The target is a nuclear transport factor 2 family protein from Runella.

Target sequence: MNTTKNIQLVQNNYTAFGKGDMDTFFGNLSDNFVWEALYPEMVPYGGMYQGKQQVGTMLQSMGSNLDIRMFSPEEFFVNQNKVVVIGQETATVKNTGKTYHQRWVHIWEVDENNKLTRITSYNDTDAIKEAFFK

Starting nanobody sequence: QVQLQESGGGLVQPGGSLRLSCAASGSTIEDYNMGWYRQPPGKQREWVATIDKRGRTDYADSVKGRFAISRDNAKNTVYLQMNDLKPEDTAVYYCNANRKFITSWGQGTQVTVSS

The two are predicted to dock like this:
Amino acid sequence: MNTTKNIQLVQNNYTAFGKGDMDTFFGNLSDNFVWEALYPEMVPYGGMYQGKQQVGTMLQSMGSNLDIRMFSPEEFFVNQNKVVVIGQETATVKNTGKTYHQRWVHIWEVDENNKLTRITSYNDTDAIKEAFFK
Amino acid sequence: QVQLQESGGGLVQPGGSLRLSCAASGSTIEDYNMGWYRQPPGKQREWVATIDKRGRTDYADSVKGRFAISRDNAKNTVYLQMNDLKPEDTAVYYCNANRKFITSWGQGTQVTVSS
């Protein structure tokens, strides 16, 4: 398994996502892709999303709730088929007008066909919870 | 692609003031959310202030009441007025521009508050 190739796939997917190139973003996902989004209960786009259609719905929900101020993947670590990314995000919750800043962790999994099969997104749940209340 | 250049950093005494500028080129900033971040020595980059495309501002608690972010879309420039500076404000200050999930960063400007 080529670990340099796995990091490049993940980096390319963040670049596609960042540019709004959703054709490339979804093209890099396997058909059985899973997003496990670990958010506080009141966050409407948390939970498990299976397949590209559900991921698309999740991203639309995120976009309707957040005004992204900064999203920055920063440190990349690889072991075999897993890529761990540490980054930062600043976002304003549209419904409350509150802004949060967090450091996050994403764990990506890659299959032997160079497709992303899973992302688990870990978040600063206290920071986000505070911004979603009142 | 928007490109960002910060200026206005320097050495200042505690209690002093500085005004940082962030000049954008390659694209106009009117559709971008703009922000200032800082990286203190030996620490991770941290959020300072944001100003959205409508001019709405928000600040980290540590700078609220002392710092003011503003934008001048006609000059394609964002400012950070920093008042009542403290030694803990010492950092490299970065400007950013964000649209969707595209974040562009400047190269940073050093602010040093000597005690």
């Amino acid at each position: 398994m080529n670990t340099t190739k796995n990091i490049q796939l993940v980096q390319n997917n963040y670049t596609a996502f960042g540019k709004g190139d959703m054709d490339t973003f979804f093209g890099n996902l396997s058909d059985n892709f899973v997003w496990e989004a670990l958010y506080p209960e009141m966050v409407p786009y948390g939970g498990m999303y299976q397949g590209k259609q559900q991921v698309g719905t999740m991203l639309q929900s995120m976009g309707s709730n957040l005004d992204i101020r900064m999203f920055s993947p920063e440190e990349f670590f690889v072991n075999q088929n897993k890529v761990v990314v540490i980054g930062q995000e600043t976002a304003t919750v549209k419904n409350t007008g509150k802004t949060y800043h967090q450091r996050w962790v994403h764990i990506w999994e890659v299959d032997e066909n160079n497709k992303l099969t899973r992302i688990t997104s870990y978040n600063d749940t206290d920071a986000i919870k505070e911004a979603f209340f009142k | 692609q928007v490109q960002l250049q910060e200026s206005g950093g320097g050495l200042v005494q505690p209690g002093g003031s500085l005004r940082l500028s962030c000049a954008a080129s390659g694209s106009t900033i009117e559709d971008y959310n703009m922000g200032w971040y800082r990286q203190p020595p030996g620490k991770q980059r941290e959020w300072v202030a944001t100003i959205d495309k409508r001019g709405r501002t928000d600040y980290a608690d540590s700078v609220k009441g002392r710092f003011a972010i503003s934008r001048d879309n006609a000059k394609n420039t964002v400012y950070l007025q920093m008042n009542d500076l403290k030694p803990e404000d010492t950092a490299v200050y970065y400007c950013n521009a964000n649209r969707k999930f595209i974040t562009s960063w400047g190269q940073g400007t050093q602010v040093t508050v000597s005690s």

All structures and binding outcomes here are computed predictions, not laboratory measurements.

## Variant 1

Problem: Numbering each chain sequentially, binder Arg56 in CDR2 lies near the like-charged target Arg69, while Asn96 in CDR3 grazes target Met70. What does Arg56→Tyr/Asn96→Lys do?

Solution: Predicted binding is greatly reduced, and no reliable complex emerges. Any relief of charge repulsion seems to be outweighed, though either substitution could be responsible.

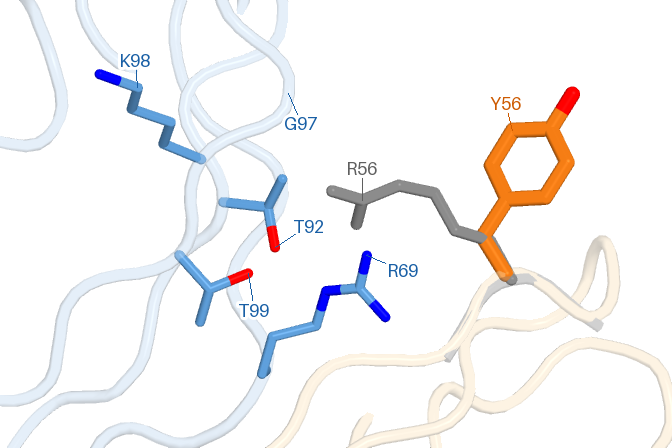
Arg56→Tyr overlaid on the earlier pose near target Arg69 and Gly97, with the old side chain gray, the new orange and target residues blue. Each close-up shows one of several predicted models, with close polar atoms joined by dashes; some don't hold up in repeat predictions, and the text doesn't count them.

## Variant 2

Problem: Binder Asp52 in CDR2 forms a salt bridge with target Arg69. In CDR3, Asn98 hydrogen-bonds to the target's Ile68 backbone, and Ile102 rests on target Gly18 and Lys19. How does Asp52→Leu/Asn98→Met/Ile102→Phe fare?

Solution: It is predicted to bind far worse and cannot be placed with confidence. Losing two polar contacts may be the cause.

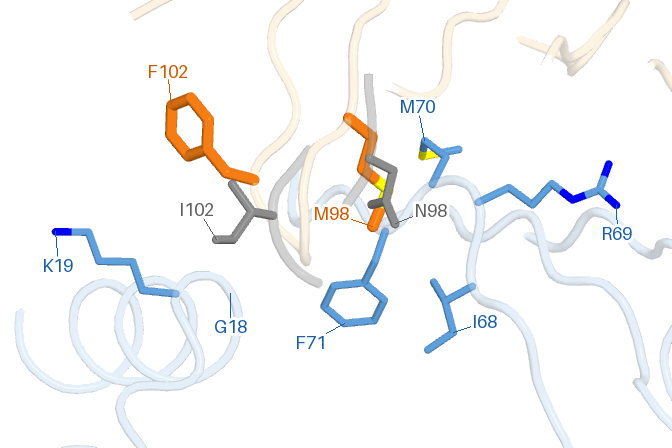
Asn98→Met/Ile102→Phe with target Gly18, Lys19, Ile68 and Met70.

## Variant 3

Problem: Besides pairing with target Arg69, binder Asp52 sits near the target's negative Asp67. What happens with Asp52→Leu alone?

Solution: The substitution is predicted to be damaging. Leucine still touches Arg69 but cannot form the salt bridge, and binder Asn33 loses its contacts with target Ile68 and Arg69. A hydrophobic side chain probably suits this charged patch poorly.

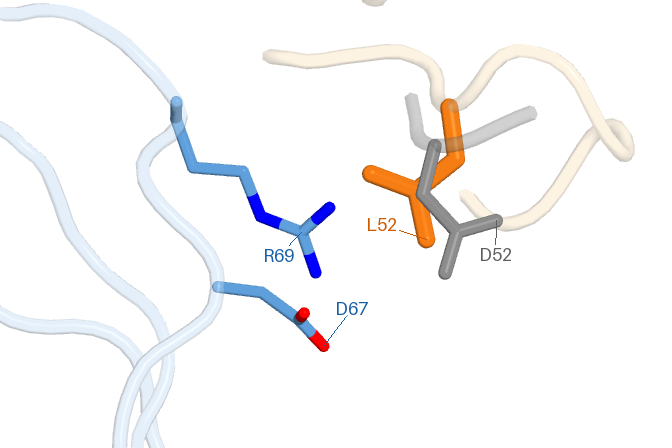
Asp52→Leu with target Asp67 and Arg69.

## Variant 4

Problem: Binder Phe101 in CDR3 nestles against target Phe17, Gly18, Ile68 and Phe71. What follows from Phe101→Glu?

Solution: The variant is less likely to bind, by the model, and its placement is uncertain. Burying a charge among these nonpolar residues is probably costly.

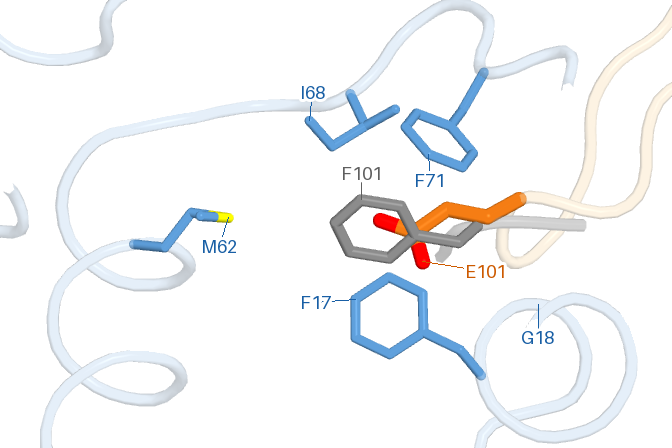
Phe101→Glu with target Phe17, Ile68 and Phe71.

## Variant 5

Problem: Binder Asp58 in CDR2 hydrogen-bonds to target Thr99, while binder Phe101 occupies the nonpolar patch. What about Asp58→Ser/Phe101→His?

Solution: The pair is predicted to be highly damaging, leaving no dependable pose. Histidine's ring may be too polar and serine too short, but their effects cannot be separated.

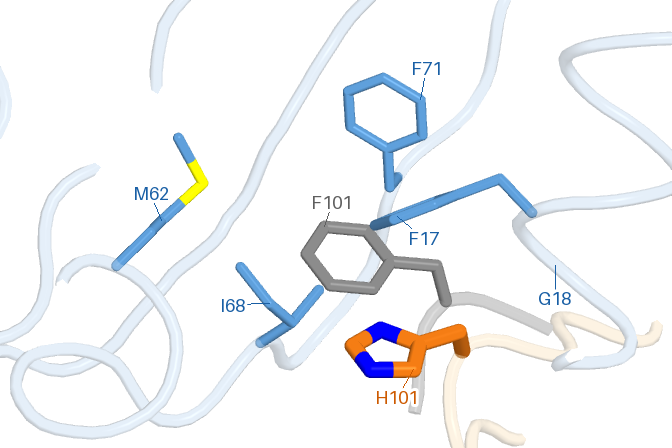
Phe101→His with target Phe17, Ile68 and Phe71.

## Variant 6

Problem: Phe101→Asn replaces the binder's ring against target Phe17 and Phe71 with a neutral amide. How does the model respond?

Solution: Predicted binding is sharply reduced, with no convincing complex. Since an uncharged replacement also suffers, the patch probably needs hydrophobic bulk.

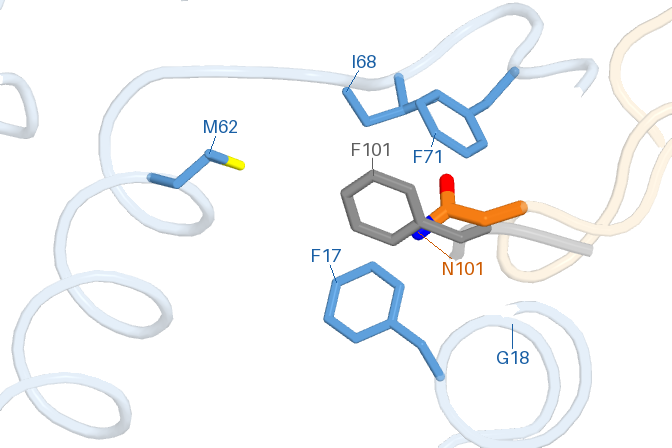
Phe101→Asn with target Phe17, Ile68 and Phe71.

## Variant 7

Problem: Binder Asn96 only brushes target Met70. What does enlarging it through Asn96→Tyr do?

Solution: This variant is predicted to bind worse. There is no trustworthy pose to inspect, but the ring may lack room.

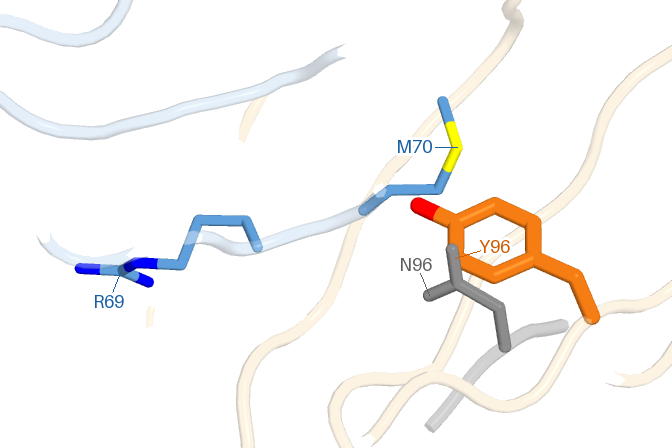
Asn96→Tyr with target Arg69 and Met70.

## Variant 8

Problem: In the binder's CDR3, Ile102 touches target Gly18 and Lys19, and Thr103 hydrogen-bonds to the target's Phe71 backbone. How does Ile102→His/Thr103→Arg compare?

Solution: It is much less likely to bind, by the model, which finds no reliable arrangement. Arginine may be unable to replace threonine's short-range bond, although histidine could also contribute.

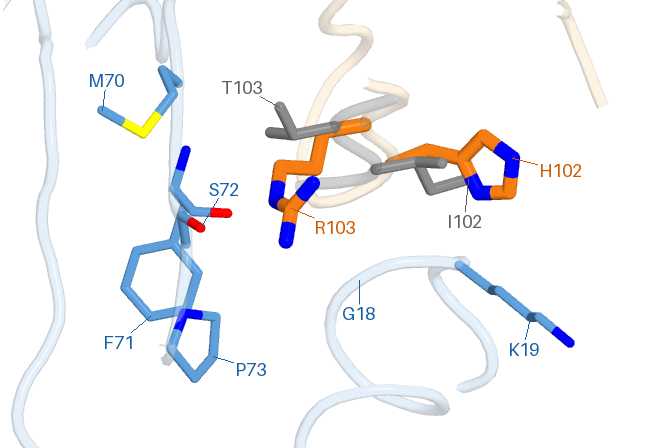
Ile102→His/Thr103→Arg overlaid on the earlier pose near target Gly18, Lys19 and Phe71.

## Variant 9

Problem: Binder Asp52 pairs with target Arg69 near Asp67, and Lys100 in CDR3 skims target Gly18 and Ile68. What comes of Asp52→Ser/Lys100→Leu?

Solution: Predicted binding is greatly improved, and both substitutions enter the best design so far. Leu100 lies against target Lys19, while Ser52 hardly touches the target. Target Arg69 gains a hydrogen bond with binder Thr50 and a salt bridge with binder Asp58. Binder Phe101 adds a backbone hydrogen bond to target Gly18, though binder Arg45 loses one to target Gln88.

Serine may free Arg69 for new partners, and leucine may remove repulsion near Lys19. Neither can be credited alone.

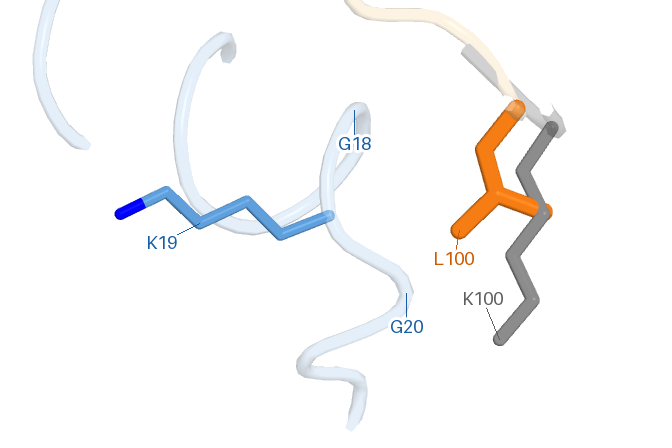
Lys100→Leu with target Gly18, Lys19 and Gly20.

## Variant 10

Problem: Binder Thr103 now touches target Met70 as well as bonding to the Phe71 backbone. What is the effect of Thr103→Asn?

Solution: It is predicted to be strongly damaging. Asparagine keeps the bond but contacts target Ser72 instead of Met70. Elsewhere, binder Asn33, Thr50 and Arg56 lose contacts, suggesting that fitting the longer side chain shifts the nanobody.

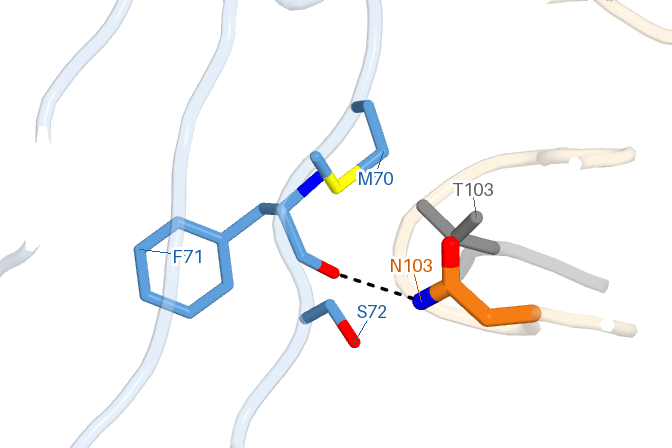
Thr103→Asn with target Met70, Phe71 and Ser72.

## Variant 11

Problem: Binder Asp31 in CDR1 has no persistent target contact, Arg99 in CDR3 grazes target Gly18, and binder Thr103 meets target Met70 and Phe71. What does Asp31→Gly/Arg99→Val/Thr103→Ser bring?

Solution: The combination is predicted to be advantageous, and all three substitutions carry forward. Gly31 and Val99 remain peripheral, while Ser103 keeps the bond to the Phe71 backbone. Binder Asn98 now bonds to that backbone too, and binder Asn96 settles against Met70. The smaller serine may allow a closer fit, though its contribution is not isolated.

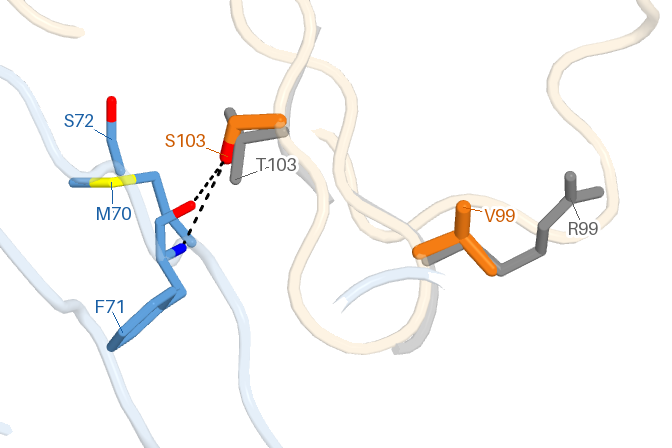
Arg99→Val/Thr103→Ser with target Met70, Phe71 and Ser72.

## Variant 12

Problem: Binder Arg56 now hydrogen-bonds to the target's Gly97 backbone. Binder Asn96 contacts target Met70, and binder Ile102 covers target Gly18 and Lys19. How does Arg56→Leu/Asn96→Ile/Ile102→Asp perform?

Solution: It is predicted to bind much worse than the best design so far. Ile96 retains the Met70 contact, but Leu56 loses the hydrogen bond and Asp102 scarcely reaches the target. Binder Asp58 also loses its salt bridge, and binder Leu100 leaves Lys19. These losses probably outweigh any attraction between Asp102 and Lys19.

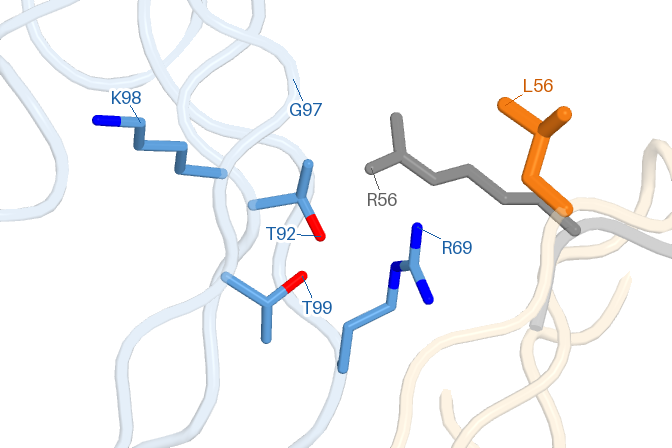
Arg56→Leu with target Arg69, Gly97 and Thr99.

## Variant 13

Problem: Binder Asp58 links target Arg69 and Thr99, while binder Leu100 and Ser103 engage target Lys19 and Phe71, respectively. What results from Asp58→Ser/Leu100→Met/Ser103→Ile?

Solution: Predicted binding is severely reduced, and the pose is unresolved. Removing both the salt-bridging carboxylate and the hydroxyl at 103 is a plausible cause.

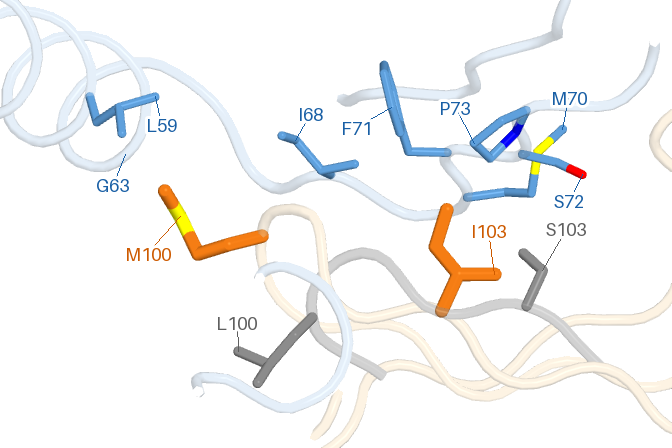
Leu100→Met/Ser103→Ile with target Ile68, Met70, Phe71 and Ser72.

## Variant 14

Problem: Binder Asn33 in CDR1 hydrogen-bonds to target Asp67 and the Ile68 backbone. Binder Phe101 fills the nonpolar patch, and binder Ser103 bonds to target Phe71. What about Asn33→His/Phe101→His/Ser103→Phe?

Solution: By the model, this variant is far less likely to bind. Its contacts cannot be assigned reliably, and disturbing any of these three sites could explain the result.

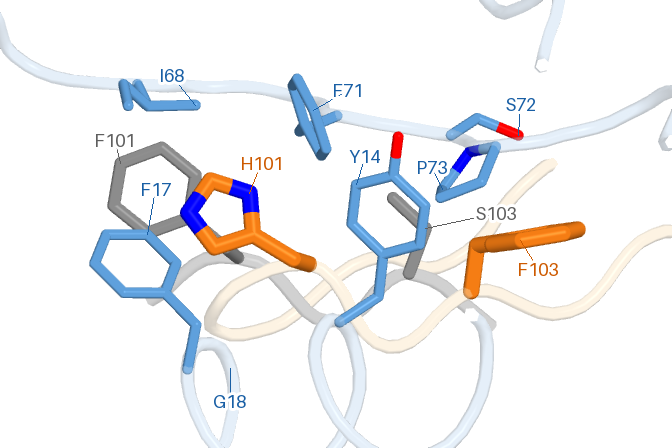
Phe101→His/Ser103→Phe with target Phe17, Ile68, Phe71 and Ser72.

## Variant 15

Problem: Binder Ile102 lies over target Gly18 and Lys19. How does Ile102→Tyr affect the design?

Solution: The variant is predicted to bind better and becomes the best design so far. Tyrosine keeps both contacts, and neighbouring binder Phe101 now reaches target Met62. A flat ring may sit well on the helix at glycine, which has no side chain. This hints that phenylalanine here is not the main trouble in variant 2.

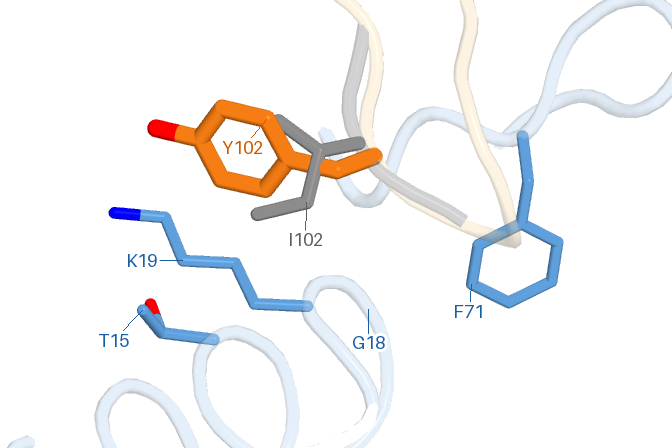
Ile102→Tyr with target Thr15, Gly18, Lys19 and Phe71.

## Variant 16

Problem: Binder Asn96 sits against target Met70. What does Asn96→Trp do?

Solution: The substitution is predicted to be very damaging, and no credible pose remains. As with tyrosine at this position, crowding is a likely reason.

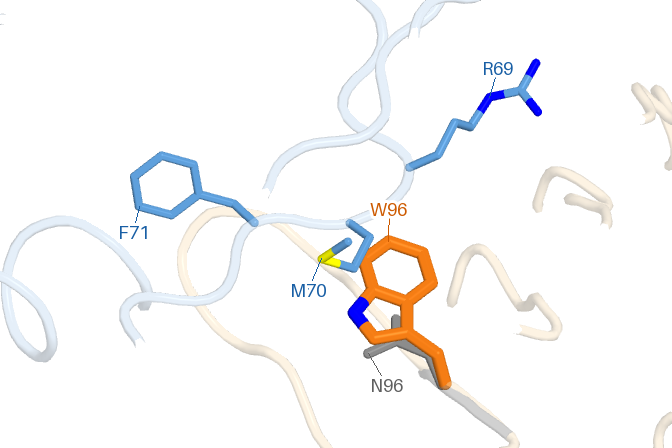
Asn96→Trp overlaid on the earlier pose near target Arg69, Met70 and Phe71.

## What the predictions favor

The best design overall is variant 15, which carries Asp31→Gly/Asp52→Ser/Arg99→Val/Lys100→Leu/Ile102→Tyr/Thr103→Ser and is predicted to bind far better than the starting nanobody.

Final sequence: QVQLQESGGGLVQPGGSLRLSCAASGSTIEGYNMGWYRQPPGKQREWVATISKRGRTDYADSVKGRFAISRDNAKNTVYLQMNDLKPEDTAVYYCNANVLFYSSWGQGTQVTVSS

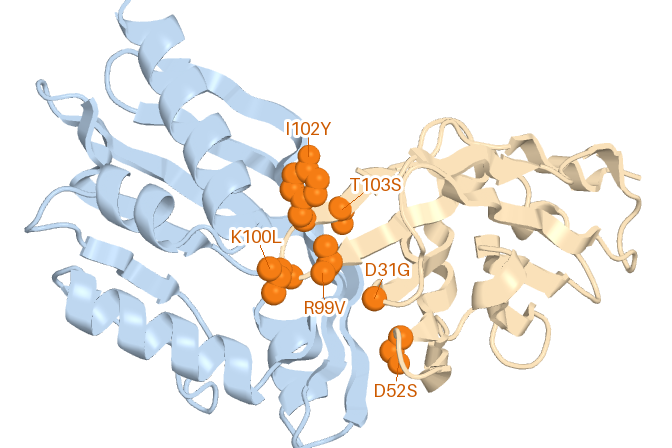
The final complex, with the target pale blue, the binder pale orange and side chains that differ from the start as orange spheres.

The predictions favor a hydrophobic stretch in CDR3. Binder Phe101 sits among target Phe17, Met62, Ile68 and Phe71, flanked by leucine at 100 and tyrosine at 102 against the target helix around Lys19.

Along the target strand from Asp67 to Ser72, they favor compact polar side chains. Binder Asn33, Asn98 and Ser103 hydrogen-bond to its backbone, while binder Thr50 and Asp58 engage target Arg69, with a small serine nearby at 52. Binder framework residues Tyr37, Trp47 and Trp105 add aromatic contacts around target Met70, Thr90 and His101, though no variant tests them.

Single substitutions argue against glutamate or asparagine at binder position 101, large rings at 96, leucine at 52 and asparagine at 103. With less certainty, the combined variants advise against bulk at 103, negative charge at 102, and giving up the polar contacts of binder Arg56 and Asp58.